# A nanobody against an actinomycete head-tail adaptor protein

The target, a head-tail adaptor protein from Actinomycetes: MMFYGESVVVRTAGTVTDPYSGQAVPSWDATPIERTVDNVLVADGGSTEPQQDARNSVDSDFDLIFQAGSVPPSAQDRVVVRGLVCEVAGRPFLWRWPGSGDDAGTVVKVKIREG

The starting nanobody: QVQLVESGGGPVEAGGSLRLSCAASGRTSSIKIMAWFRQAPGKEREFLSVLLWGFGLPSIADSVKGRFTMSRDPAKITVYLQMNGLKPEDTAVYYCAATLNYIKAGEFRDPGLLDWGQGTQVTVSS

The site spans target strands bearing Leu41, Asp63, Ile65, Phe93 and Trp95, plus nearby loops, including Trp97 to Ser100. Residues are numbered sequentially, without an antibody numbering scheme. Nothing here is measured: all structures and effects on binding are model predictions. Each round mutates the parent sequence, the best design so far, and only improvements are carried forward.

## CDR2 and CDR3 around the target's tryptophans

Round 1 introduces L52Y and T99N. Computationally, this binder compares unfavorably with the parent sequence. Binder Leu52 originally rests against target Trp95 and Trp97, while binder Thr99 has no stable contact. The variant cannot be placed reliably, so crowding by the larger tyrosine is only a guess.

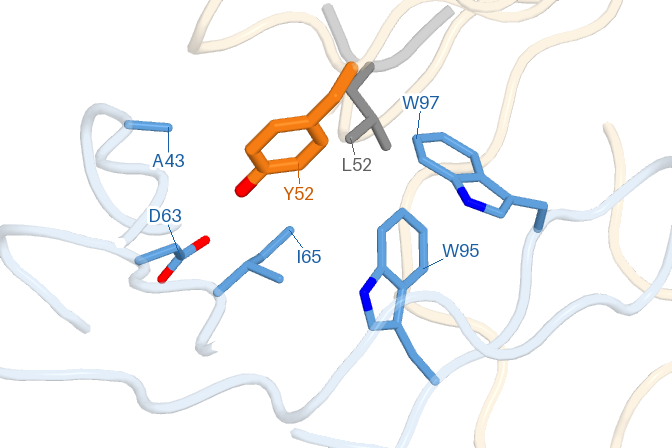
L52Y near target Ile65, Trp95 and Trp97, with the old side chain gray, the new one orange and target residues blue. Dashes in these pictures mark polar contacts in a single prediction; some don't hold up in repeat predictions, and the text doesn't count them.

In round 2, the binder bearing L100P and I103V is predicted to outperform the parent sequence, and replaces it. Position 100 makes no lasting contact either way, and binder Val103 only grazes target Pro98, where isoleucine sat firmly. The binder shifts, bringing its Phe55 against target Asp63 and its Tyr102 against target Lys109. A stiffer, less bulky CDR3 may seat better, though neither mutation is tested alone.

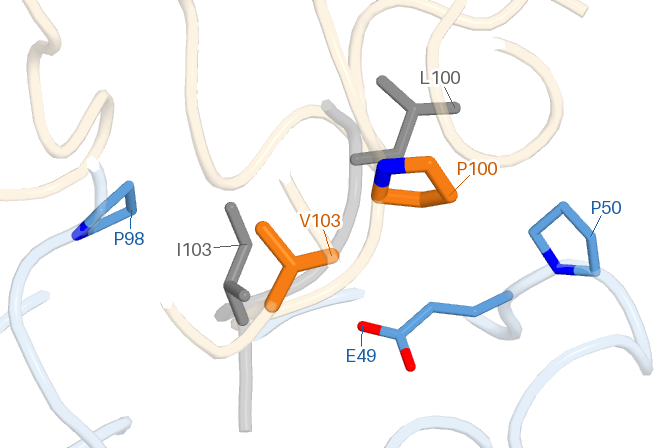
I103V and L100P with target Glu49, Pro50 and Pro98.

Round 3 pairs L52V with S59V, and the computed effect is reduced target engagement. Binder Val52 keeps target Trp97 but trades Trp95 for Ile65; position 59 stays against Trp97. The binder moves, and its Phe55 leaves target Val42, Ala43 and Asp63. Valine may be too short to span both tryptophans.

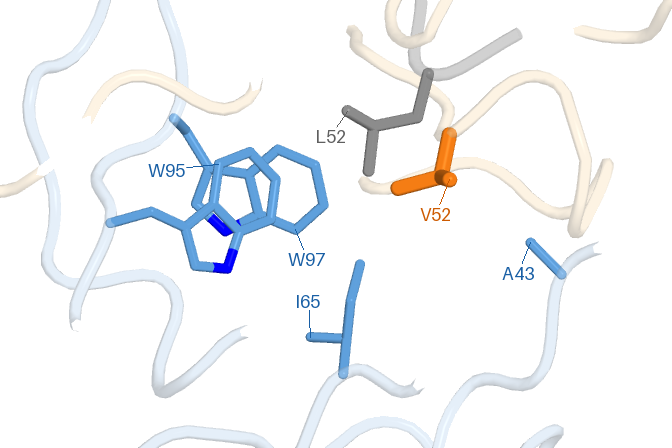
L52V with target Ile65, Trp95 and Trp97.

Should I33L, P58A and K104D be made, as in round 4, predicted recognition improves greatly, and all three enter the parent sequence. Binder Leu33 lies against target Trp95, whereas isoleucine only brushed Pro98. Binder Asp104 has no stable partner, but the swap removes a positive charge near target Arg55. Position 58 remains peripheral. Added hydrophobic contact and relieved repulsion are both plausible causes.

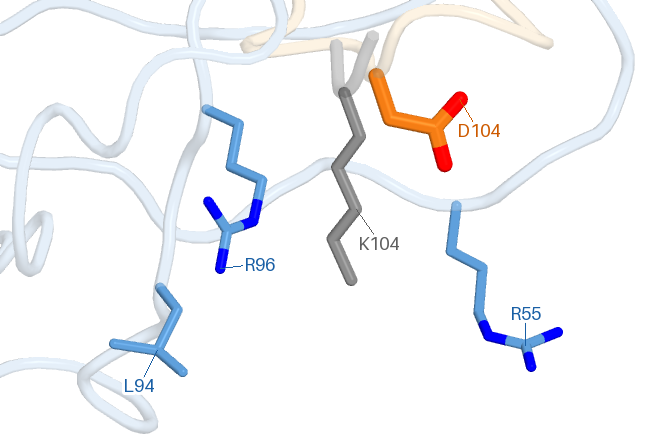
K104D with target Arg55, Leu94 and Arg96.

## The strand face and its borders

For round 5, our model suggests that L33K with Y102F severely hinders recognition. Binder Lys33 abandons target Trp95. Binder Tyr102 hydrogen-bonds to target Asp63 and touches Phe93, Trp95, Val107 and Lys109; phenylalanine, lacking the hydroxyl, retains only Phe93 and Val107. Either loss could be costly.

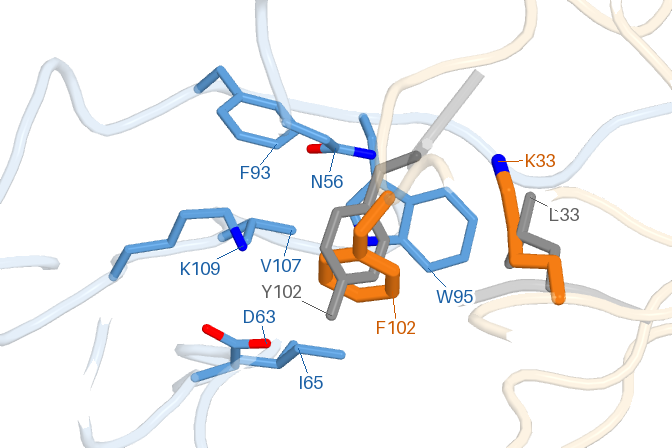
Y102F and L33K with target Asp63, Phe93, Trp95 and Val107.

Following L33P and S59T in round 6, the binder is expected to bind much less tightly. Binder Thr59 keeps target Trp97 and adds Met1, but binder Pro33 loses Trp95. Proline also lacks a backbone amide hydrogen and may distort the end of CDR1, making it the likelier cause.

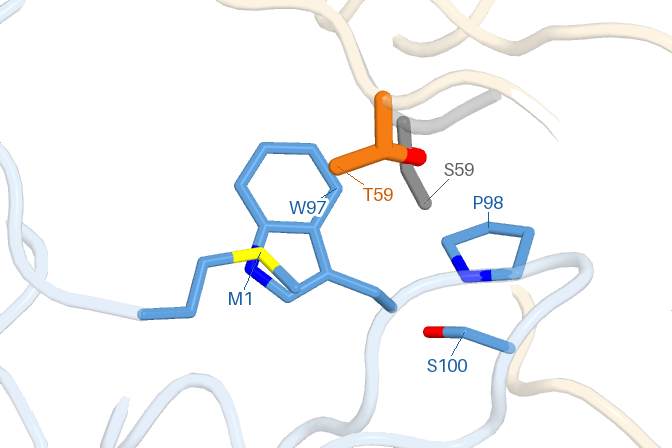
S59T with target Met1, Trp97 and Pro98.

Round 7 combines L52N, F55L and Y102T, which computationally fare far worse than the parent sequence. No dependable complex emerges. The mutations put a polar group where binder Leu52 met the target tryptophans and remove two aromatic rings from the strand face, so the damage cannot be apportioned.

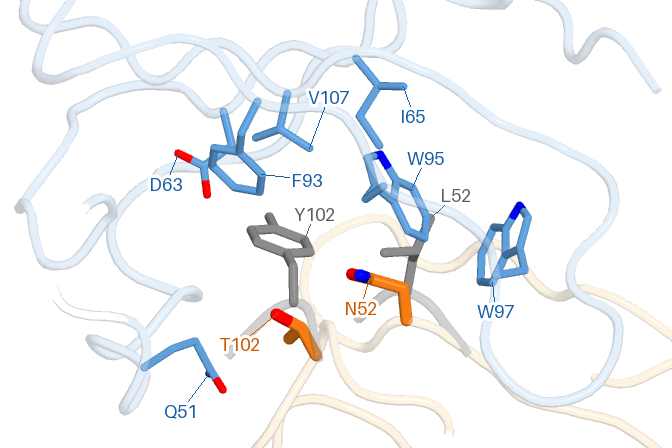
Y102T and L52N with target Asp63, Phe93, Trp95 and Trp97.

In round 8, the binder bearing L57F, V103Q and D104H underperforms the parent sequence by a wide predicted margin. Binder Phe57 keeps target Phe3 and Leu41 but loses Trp97. Binder Gln103 exchanges a backbone hydrogen bond to target Trp95 for a bond to Asn56 and contact with Phe93, while binder His104 skims target Asp53. The binder shifts, and its Leu33 and Tyr102 both leave Trp95, which probably outweighs the new contacts.

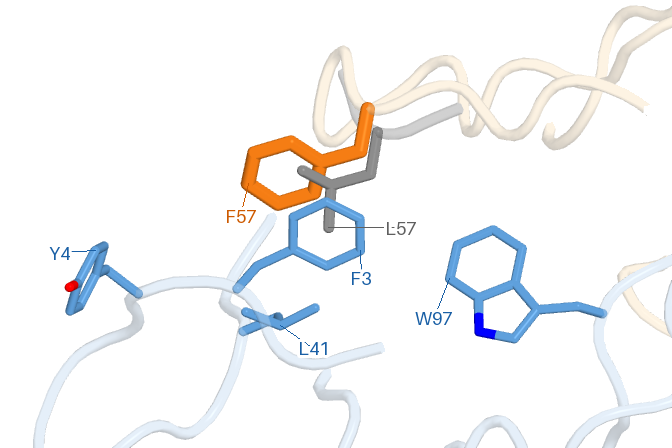
L57F with target Phe3, Leu41 and Trp97.

Round 9 brings S30M and G54A, and modelled engagement falls. Binder Met30 reaches target Thr48, where serine only brushed Ser47, and position 54 still just grazes target Ala43. However, binder Phe55 loses target Asp63 and Ile65, and binder Tyr102 loses its backbone bond to Trp95. A gain at the rim seems not to repay these central losses.

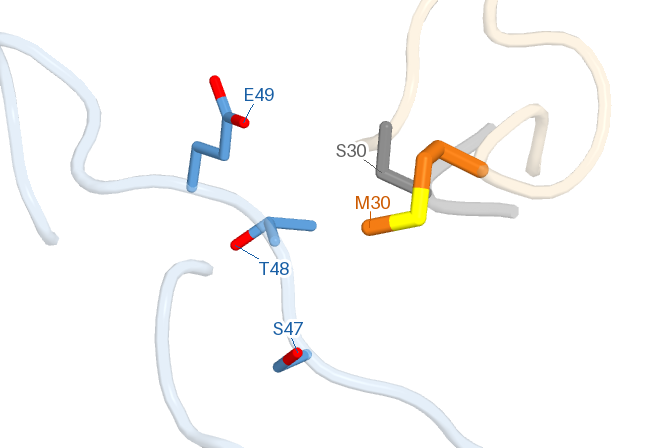
S30M with target Ser47, Thr48 and Glu49.

## The patch around target Leu41

Should F55W and A105S be made, as in round 10, predicted recognition continues essentially unaltered. Binder Trp55 covers the same target residues as phenylalanine (Leu41, Val42, Ala43, Asp63 and Ile65) and hydrogen-bonds to the Val42 backbone. Binder Ser105 bonds to the backbone of target Gly99, where alanine only brushed Pro98. Such bonds may merely replace bonds to water. The parent sequence stays.

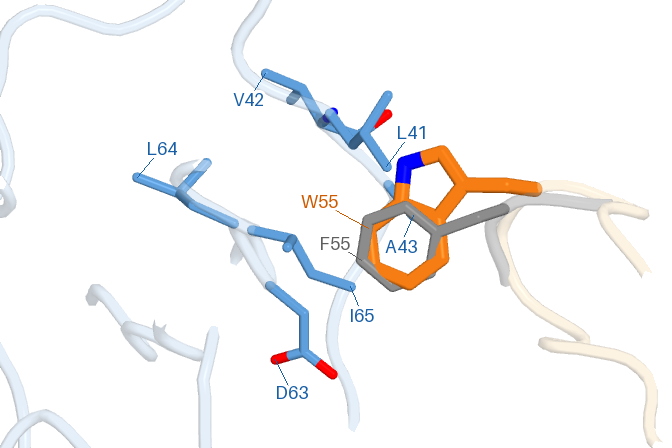
F55W with target Leu41, Val42, Ala43 and Ile65.

In round 11, our model suggests that F55L with L57I leaves recognition about the same. Binder Leu55 keeps only target Leu41 and Ala43, and binder Ile57 holds Phe3 and Trp97 but releases Leu41. A new backbone bond from binder Ser29 to target Ser47 may compensate. Position 55 evidently need not be aromatic, and neither mutation is kept.

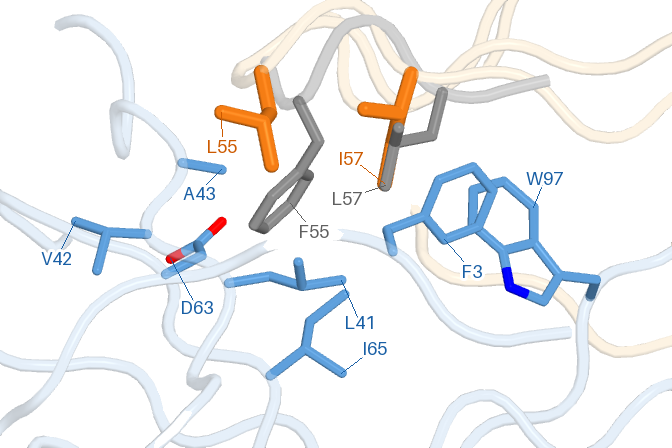
F55L and L57I with target Phe3, Leu41, Ala43 and Trp97.

## The center of the site and the flanking loops

Following V50Y and Y102N in round 12, predicted binding is far weaker. The binder docks differently: its Asn102 leaves the strand face to bond with the backbone of target Ser47, Glu49 and Pro50. Binder Tyr50 bonds to the backbone of target Pro98, giving up valine's contact with Trp97. These polar contacts apparently cannot replace the original hydrophobic fit.

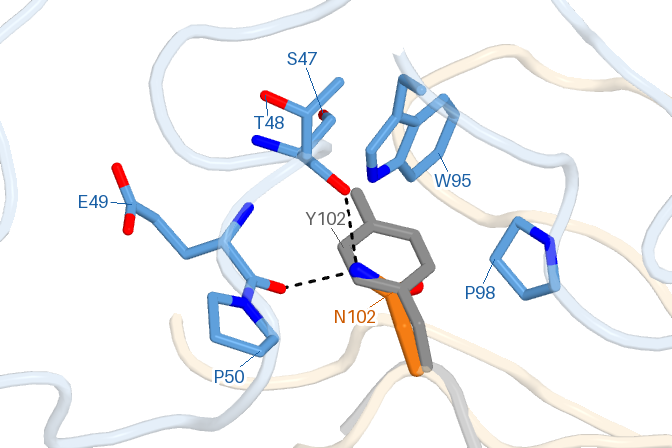
Y102N with target Ser47, Glu49, Pro50 and Trp95, the parent sequence overlaid on the variant's pose.

Round 13 tests N101P and Y102V, and computationally the binder compares very unfavorably with the parent sequence. Its position on the target is uncertain. Binder Asn101 only skimmed target Ser57, so losing the reach and hydroxyl of binder Tyr102 is the more obvious explanation, although proline could also bend CDR3.

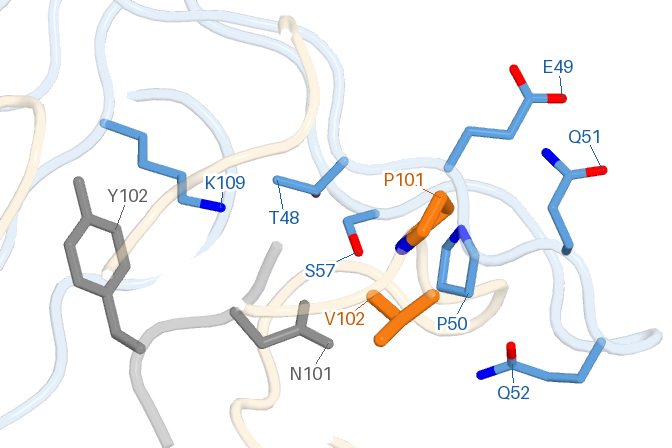
Y102V and N101P with target Glu49, Pro50, Ser57 and Lys109, the variant overlaid on the parent's pose.

In round 14, the binder bearing G54R and L57G is predicted to fall far short of the parent sequence. Binder Arg54 meets target Ala43 and forms a salt bridge with Asp44, but binder Gly57 has no side chain to cover target Phe3, Leu41 and Trp97. The binder slips, and its Tyr102 loses the backbone bond to Trp95. Both substitutions at position 54 accompany poorer results, so glycine may matter there too.

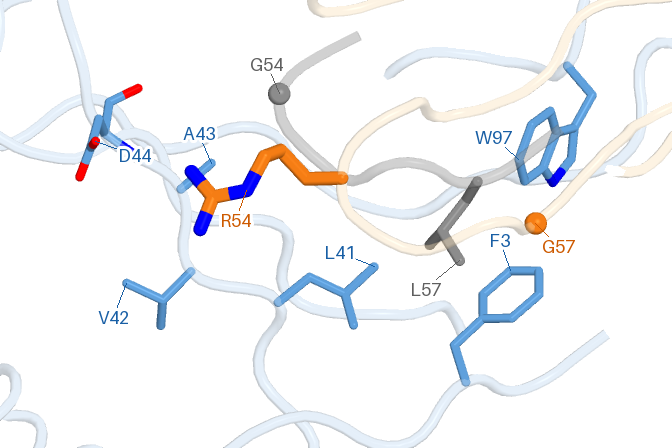
L57G and G54R with target Phe3, Leu41, Asp44 and Trp97.

Round 15 makes L33I and R109S, with computed engagement comparable to the parent sequence, so neither is retained. Binder Ile33 contacts target Trp95 as leucine does, and binder position 109 has no stable contact before or after. Since this restores the starting isoleucine, the gain in round 4 probably does not rest on leucine itself.

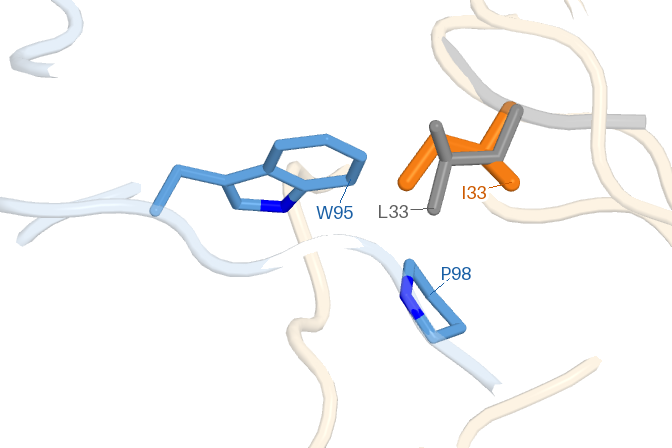
L33I with target Trp95 and Pro98.

Should K32R, Y102S and F108Q be made, as in round 16, predicted recognition deteriorates sharply, and no trustworthy pose remains. In the parent sequence, binder Lys32 forms a salt bridge with target Asp63, and binder Phe108 leans on target Pro98. Arginine keeps the charge, so replacing two aromatic rings with polar groups is the likelier cause.

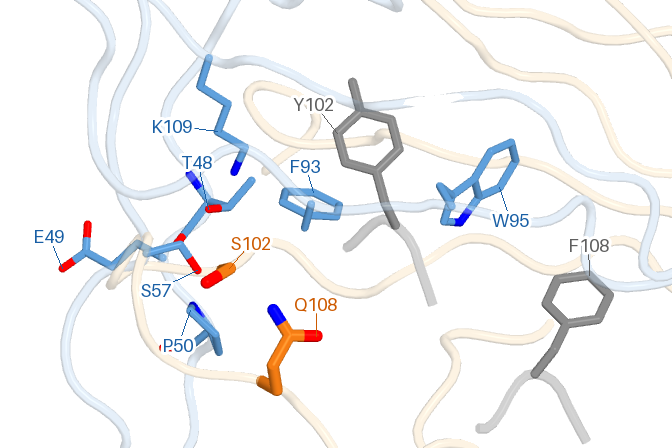
Y102S and F108Q with target Phe93, Trp95 and Lys109, the variant overlaid on the parent's pose.

## What the target asks of a binder

The best design comes from round 4 and carries I33L, P58A, L100P, I103V and K104D. It is predicted to bind far better than the start, with a confidently modelled interface.

Its sequence: QVQLVESGGGPVEAGGSLRLSCAASGRTSSIKLMAWFRQAPGKEREFLSVLLWGFGLASIADSVKGRFTMSRDPAKITVYLQMNGLKPEDTAVYYCAATPNYVDAGEFRDPGLLDWGQGTQVTVSS

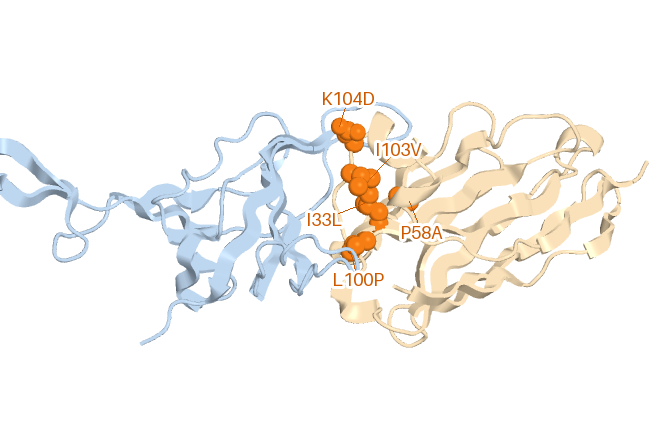
The final complex, with the target pale blue, the binder pale orange and side chains that differ from the start as orange spheres.

The predictions favor tyrosine at binder position 102, its ring across target Phe93, Trp95 and Val107 and its hydroxyl available to Asp63. Every variant replacing it fares far worse, although each carries other mutations. Binder Lys32 also pairs with target Asp63, and binder Arg27 with target Glu49.

Around target Trp95 and Trp97, the models favor medium-sized aliphatic side chains on the binder: leucine at 52, leucine or isoleucine at 33 and 57, and valine at 50 and at 103, which bonds to Trp95 through the backbone. Binder position 55 needs a hydrophobic group over target Leu41 and Ala43, with phenylalanine, tryptophan and leucine all tolerated.

The predictions argue against lysine or proline at binder position 33, resizing Leu52, enlarging Gly54 or stripping the side chain from 57, and probably against a positive charge at 104, near target Arg55. Above all, they discourage trading the central hydrophobic contacts for polar bonds at the edge of the site.